# Designing an antibody Fv against acylphosphatase

Target, an acylphosphatase from Planctomycetota: MSETHPQSECQRVVVFYAGTVQGVGFRATTKRIAKNHAVTGWVRNEDDGRVQLQTQGNTQAVDGFLGEIASTLAHRIETMTKQAAPVQQDESDFSIQRKLWMQKWSN

Starting Fv, with VH and VL each numbered sequentially: VH: EVQLVESGGGLVQPGGSLRLSCAASEFLFDFYRLSWVRQAPGKGLEWVSVIIFFEYTFYADSVKGRFTISRDNSKNTLYLQMNSLRAEDTGVYYCARLRARKSGYWGQGTLVTVSS VL: DIQMTQSPSSLSASVGDRVTITCQASQDIGNFLNWYQQKPGKAPKLLIFDANKLQTGVPSRFSASGSGTDFTFTISSLQPEDIATYYCHQASSATLTFGQGTRLEIK

All structures were modeled, and their implications for binding are estimates that no experiment has tested.

## The VH loops along the target strand

The first mutant combined VH Y32R, VH F53G and VL S93G, and its predicted effect on binding was favorable. Where Y32 had only grazed target E78, arginine formed a salt bridge. G53 gave up the phenylalanine's packing against target A70, I77 and M80, while VL G93 remained peripheral. Nearby, VH R33 gained a backbone-to-backbone hydrogen bond with E78, and VH I52 and F58 settled against target A74 and A70, respectively. No substitution could be credited alone, and all three entered the template, the best design so far.

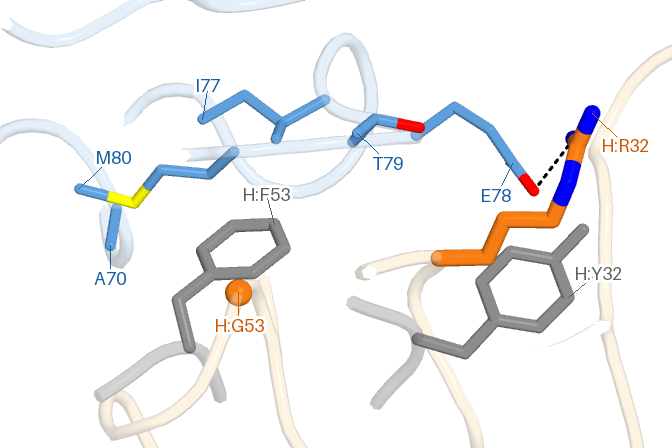
VH F53G and Y32R beside target A70, I77, E78, T79 and M80, with old side chains gray, new ones orange and target residues blue. These views use one predicted model apiece and draw its polar contacts as dashes; a bond that most other predictions lack is treated as absent in the text.

With VH R33N, the modeled interaction suffered. Arginine had hydrogen-bonded to the backbone of target A74 and paired its own backbone with that of E78. Asparagine bonded only to the backbone of I77, and a salt bridge between VH R97 and target E78 also disappeared. The shorter, neutral side chain probably lacked the reach this site needed, and R33 stayed.

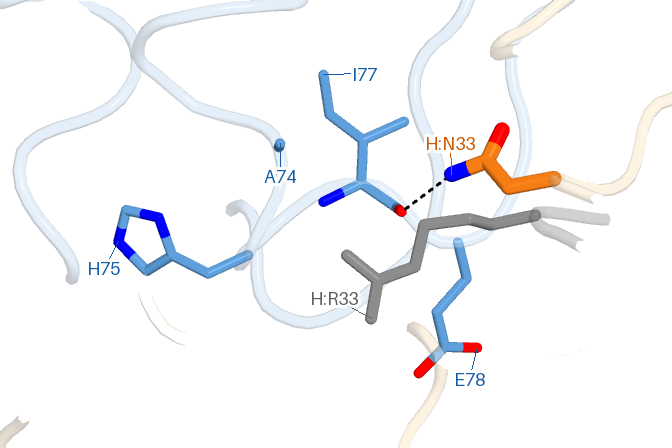
VH R33N beside target A74, H75, I77 and E78.

Compared with the template, VH F31V was predicted to bind more weakly. Phenylalanine had rested on target T81, whereas valine lay against M80. A short, branched side chain may have covered this stretch of strand less well, and F31 was kept.

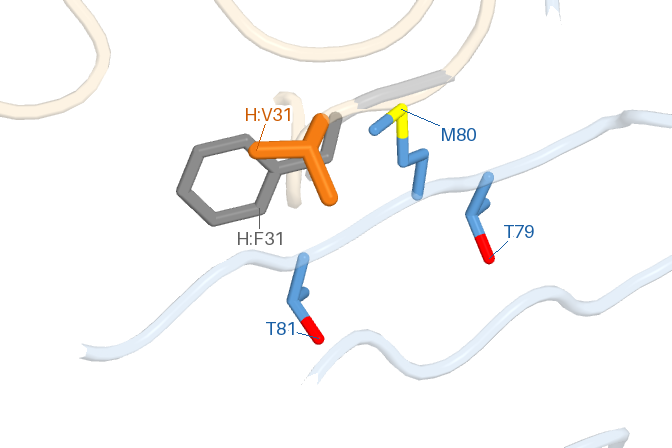
VH F31V beside target T79, M80 and T81.

## The end of the target helix

Together, VH R33V, I52L and R99H were predicted to weaken binding greatly. The Fv could no longer be placed reliably, so its new contacts were unknown. In the template, R33 had bonded to the target backbone, I52 had leaned on target A74, and R99 had brushed target E78. Valine's inability to form side-chain hydrogen bonds was a plausible cause, but was not isolated. None of the three was retained.

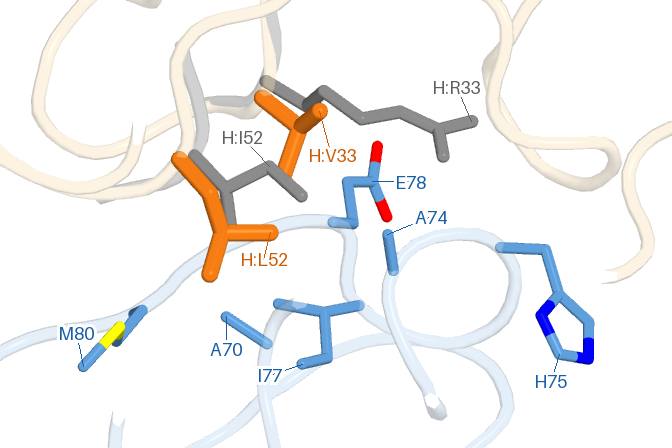
VH I52L and R33V beside target A70, A74, I77, E78 and M80.

When VH R33K was introduced, the model showed much tighter binding. Lysine preserved arginine's bonding to target A74 and E78, added a hydrogen bond to the backbone of I77, and laid its side chain against E78. Carbonyls near the end of a helix often lack hydrogen-bond partners and attract positive groups. Lysine's compact charged tip probably fitted among them better than arginine's broad, flat one. This mutant became the template.

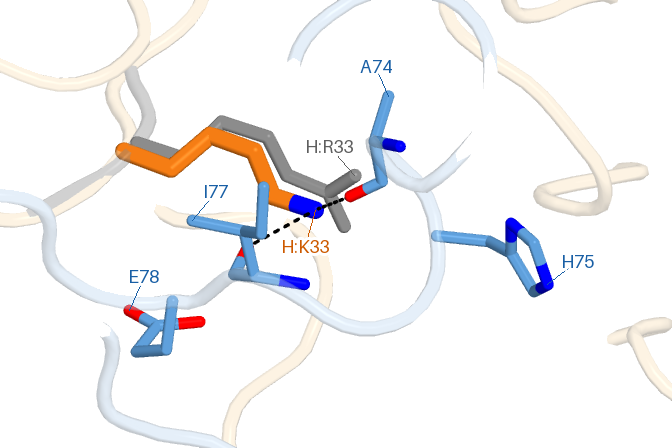
VH R33K beside target A74, H75, I77 and E78.

## The helix face and the surrounding loops

VH I52F and F58L were tried with VL G93E, and predicted binding dropped sharply. No dependable arrangement of the complex emerged. I52 had nestled among target A74, I77 and M80, F58 had covered A70 and S71, and VL G93 had skimmed A74 and H75. Crowding at 52, lost aromatic surface at 58 or the new charge at 93 could each have contributed. The template was unchanged.

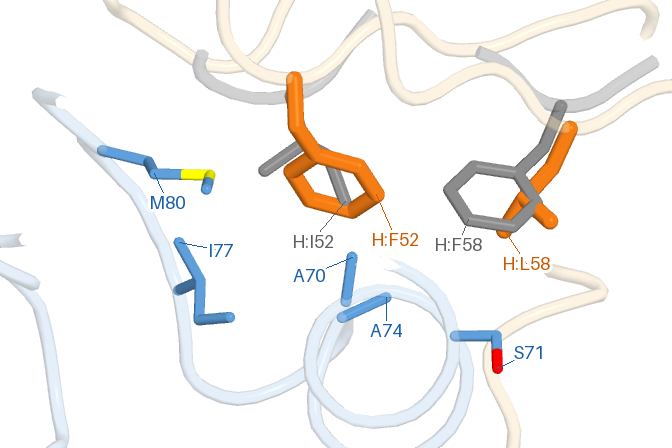
VH I52F and F58L beside target A70, S71, A74, I77 and M80.

For VH Y56F, the predicted effect was roughly neutral. Both rings lay against target L66, G67, A70 and M80, suggesting that the hydroxyl contributed little on this largely nonpolar patch. With no clear gain, tyrosine remained.

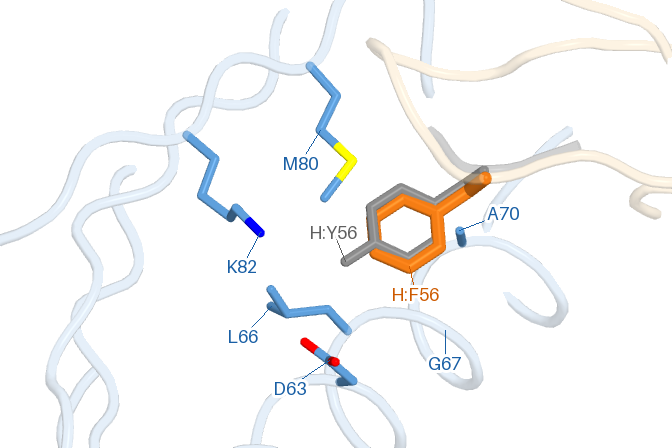
VH Y56F beside target D63, L66, G67, A70, M80 and K82.

The computed interaction was essentially unaffected by VH L28D. Neither residue made lasting contact with the target, which probably explained why a charge was tolerated. Elsewhere, VL A94 gained packing against target S71, and VL S92 lost its backbone hydrogen bond to target H75. The substitution was not adopted.

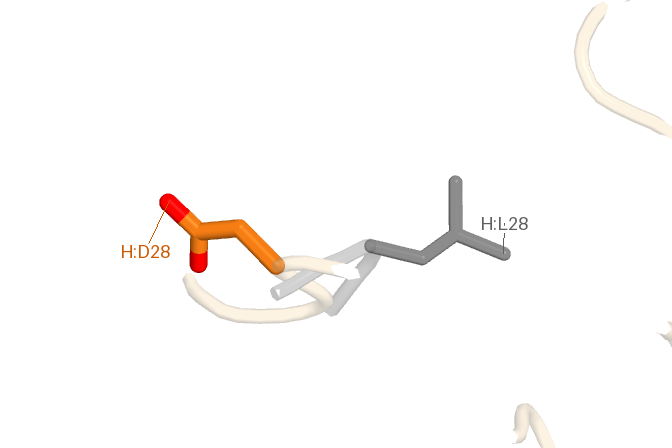
VH L28D, with no target residue near enough to be drawn.

Set against the template, VL A91P bound more weakly in the model. Both residues only grazed target H75, but the backbone hydrogen bond to H75 passed from VL S92 to G93, and VL A94 gained a backbone bond with target S71. Proline may have strained the loop, although the contacts did not explain the decline. Alanine was kept.

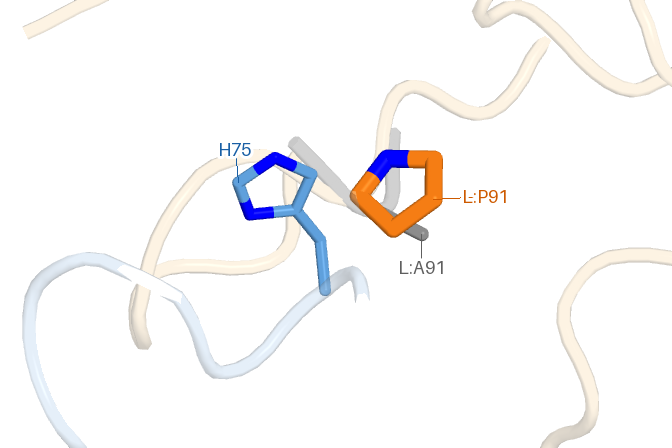
VL A91P beside target H75.

## The edge of the strand

VH D30H, VH R32K and VL A91V together were predicted to leave binding about the same. H30 lost aspartate's faint contact with target T79. R32, which by now only brushed target E78 and T79, gave way to a lysine that hydrogen-bonded to T79, while V91 stayed marginal to target H75. These positions appeared tolerant, though opposing effects could have canceled. The template stood.

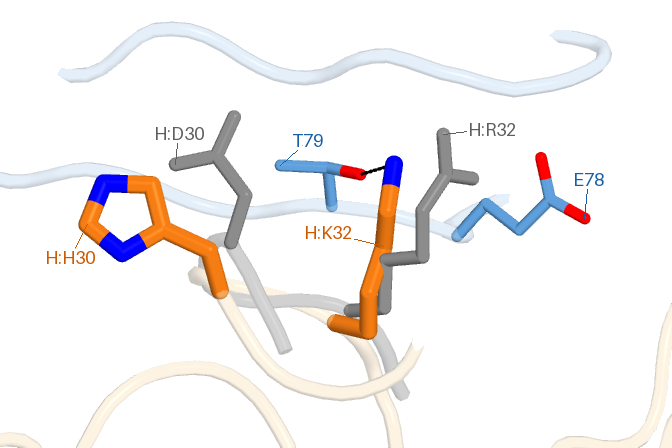
VH R32K and D30H beside target E78 and T79.

Introducing VH D30N, F31M and R101N gave broadly steady predicted binding. N30 skimmed target T79 as aspartate had, and N101 lost arginine's slight contact with target T20. Methionine preserved the packing on target T81 that valine had lost, hinting that reach mattered more than aromaticity at 31. None was carried forward.

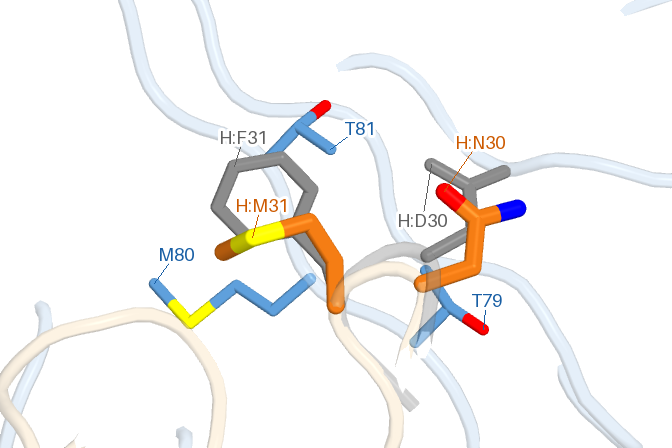
VH F31M and D30N beside target T79, M80 and T81.

## CDR-H2 and neighboring K33

VH G53R, Y56N and F58L were tried together, and modeled binding fell steeply. The Fv's position on the target became uncertain. The mutant lacked both rings that had covered the target helix from L66 to S71, and it placed a long, charged side chain where glycine had just reached target M80. Their separate effects could not be resolved, and all were discarded.

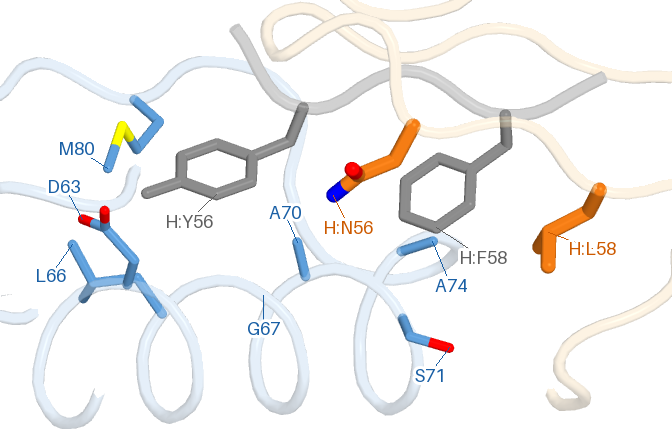
VH Y56N and F58L beside target L66, G67, A70, S71 and M80.

The predicted effect of VH Y56L was strongly unfavorable. Leucine retained target A70 and M80 but lost L66 and G67, and VH I52 lost its packing against M80. Since phenylalanine had been tolerated, hydrophobicity alone seemed insufficient. Glycine leaves a flat spot on a helix, which a ring probably covered better than a branched chain could. Y56 stayed.

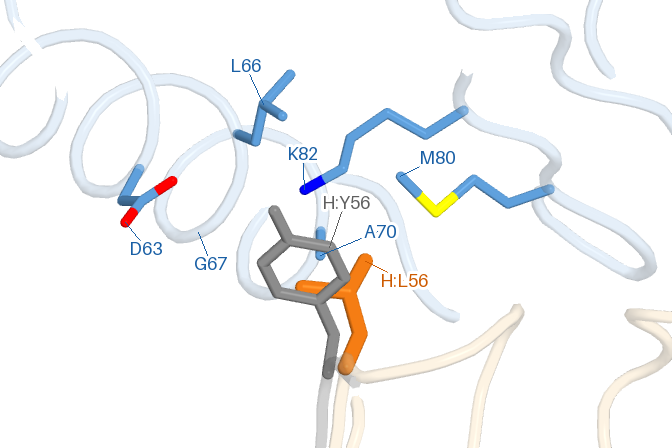
VH Y56L beside target L66, G67, A70 and M80.

With VH K33Q, the interaction was computed to suffer. Glutamine reproduced lysine's hydrogen bonds to the target backbone at A74, I77 and E78, but not its packing against E78, and new contacts from VH R99 to target A74 did not make up the difference. Lysine's charge and longer side chain therefore seemed to add something beyond hydrogen bonding, and it was retained.

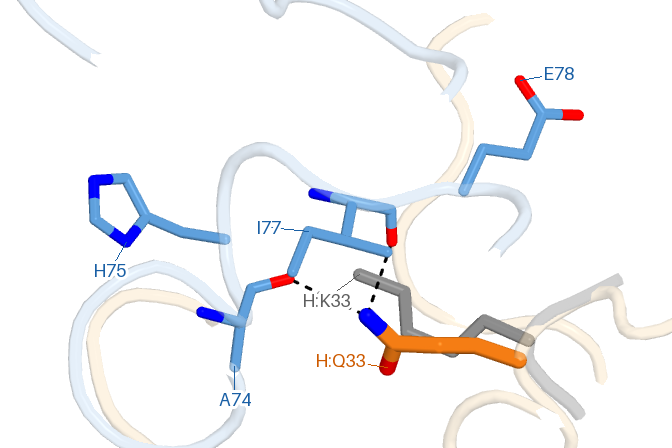
VH K33Q beside target A74, H75, I77 and E78.

Relative to the template, VH F58E was predicted to bind far more weakly. Phenylalanine had covered target A70 and S71, whereas glutamate made no stable contact. VH Y56 also slipped from target L66 and G67 toward S71, and VH I52 lost its packing against M80. The ring probably supported its neighbors as well as covering an uncharged surface that offered glutamate little. F58 remained.

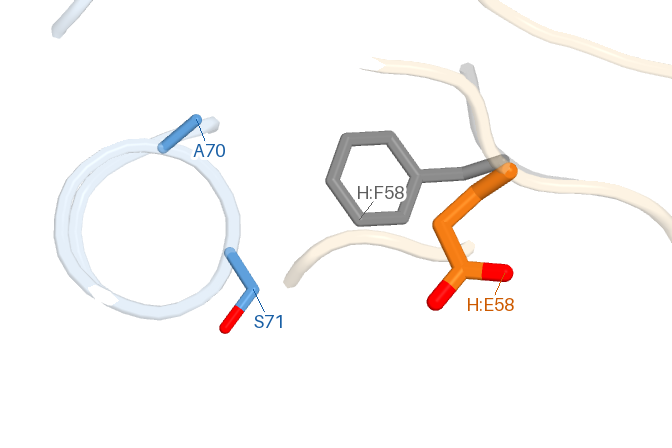
VH F58E beside target A70 and S71.

## The interface as a whole

The best design carried VH Y32R, R33K and F53G with VL S93G. Its interface was modeled with confidence, and it was predicted to bind far better than the starting Fv.

Final Fv: VH: EVQLVESGGGLVQPGGSLRLSCAASEFLFDFRKLSWVRQAPGKGLEWVSVIIGFEYTFYADSVKGRFTISRDNSKNTLYLQMNSLRAEDTGVYYCARLRARKSGYWGQGTLVTVSS VL: DIQMTQSPSSLSASVGDRVTITCQASQDIGNFLNWYQQKPGKAPKLLIFDANKLQTGVPSRFSASGSGTDFTFTISSLQPEDIATYYCHQASGATLTFGQGTRLEIK

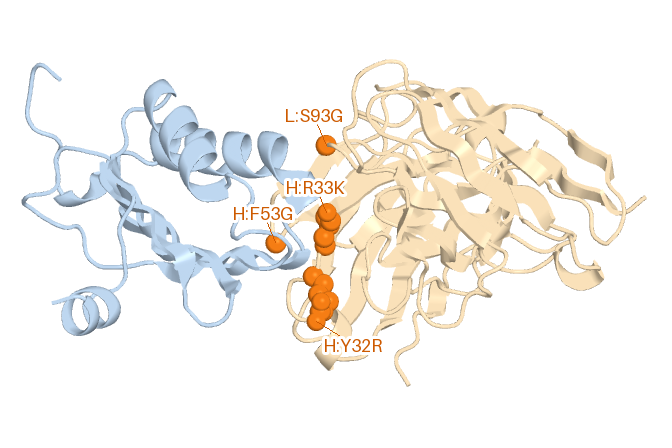
The whole final complex, with the target pale blue, the Fv pale orange and side chains that differ from the start as orange spheres.

The predictions favored a binder that combined nonpolar cover for the target helix with a positive group at its end. Lysine was the best residue tried at VH 33, bonding to the target backbone at A74, I77 and E78. VH 56 needed an aromatic ring over target L66, G67, A70 and M80, and VH 58 favored phenylalanine over A70 and S71. Isoleucine at VH 52 filled the space by target A74, I77 and M80, though it was never varied alone, and VH 31 suited a long nonpolar side chain reaching T81.

Supporting contacts came from VL F32 on target H75 and R76, the VL S92 backbone bond to H75, and a salt bridge from VH E55 to target K82, albeit near the like-charged D63. VH 28 and 30 appeared permissive. The predictions argued against neutral residues at VH 33, leucine at VH 56, glutamate at VH 58, valine at VH 31 and proline at VL 91.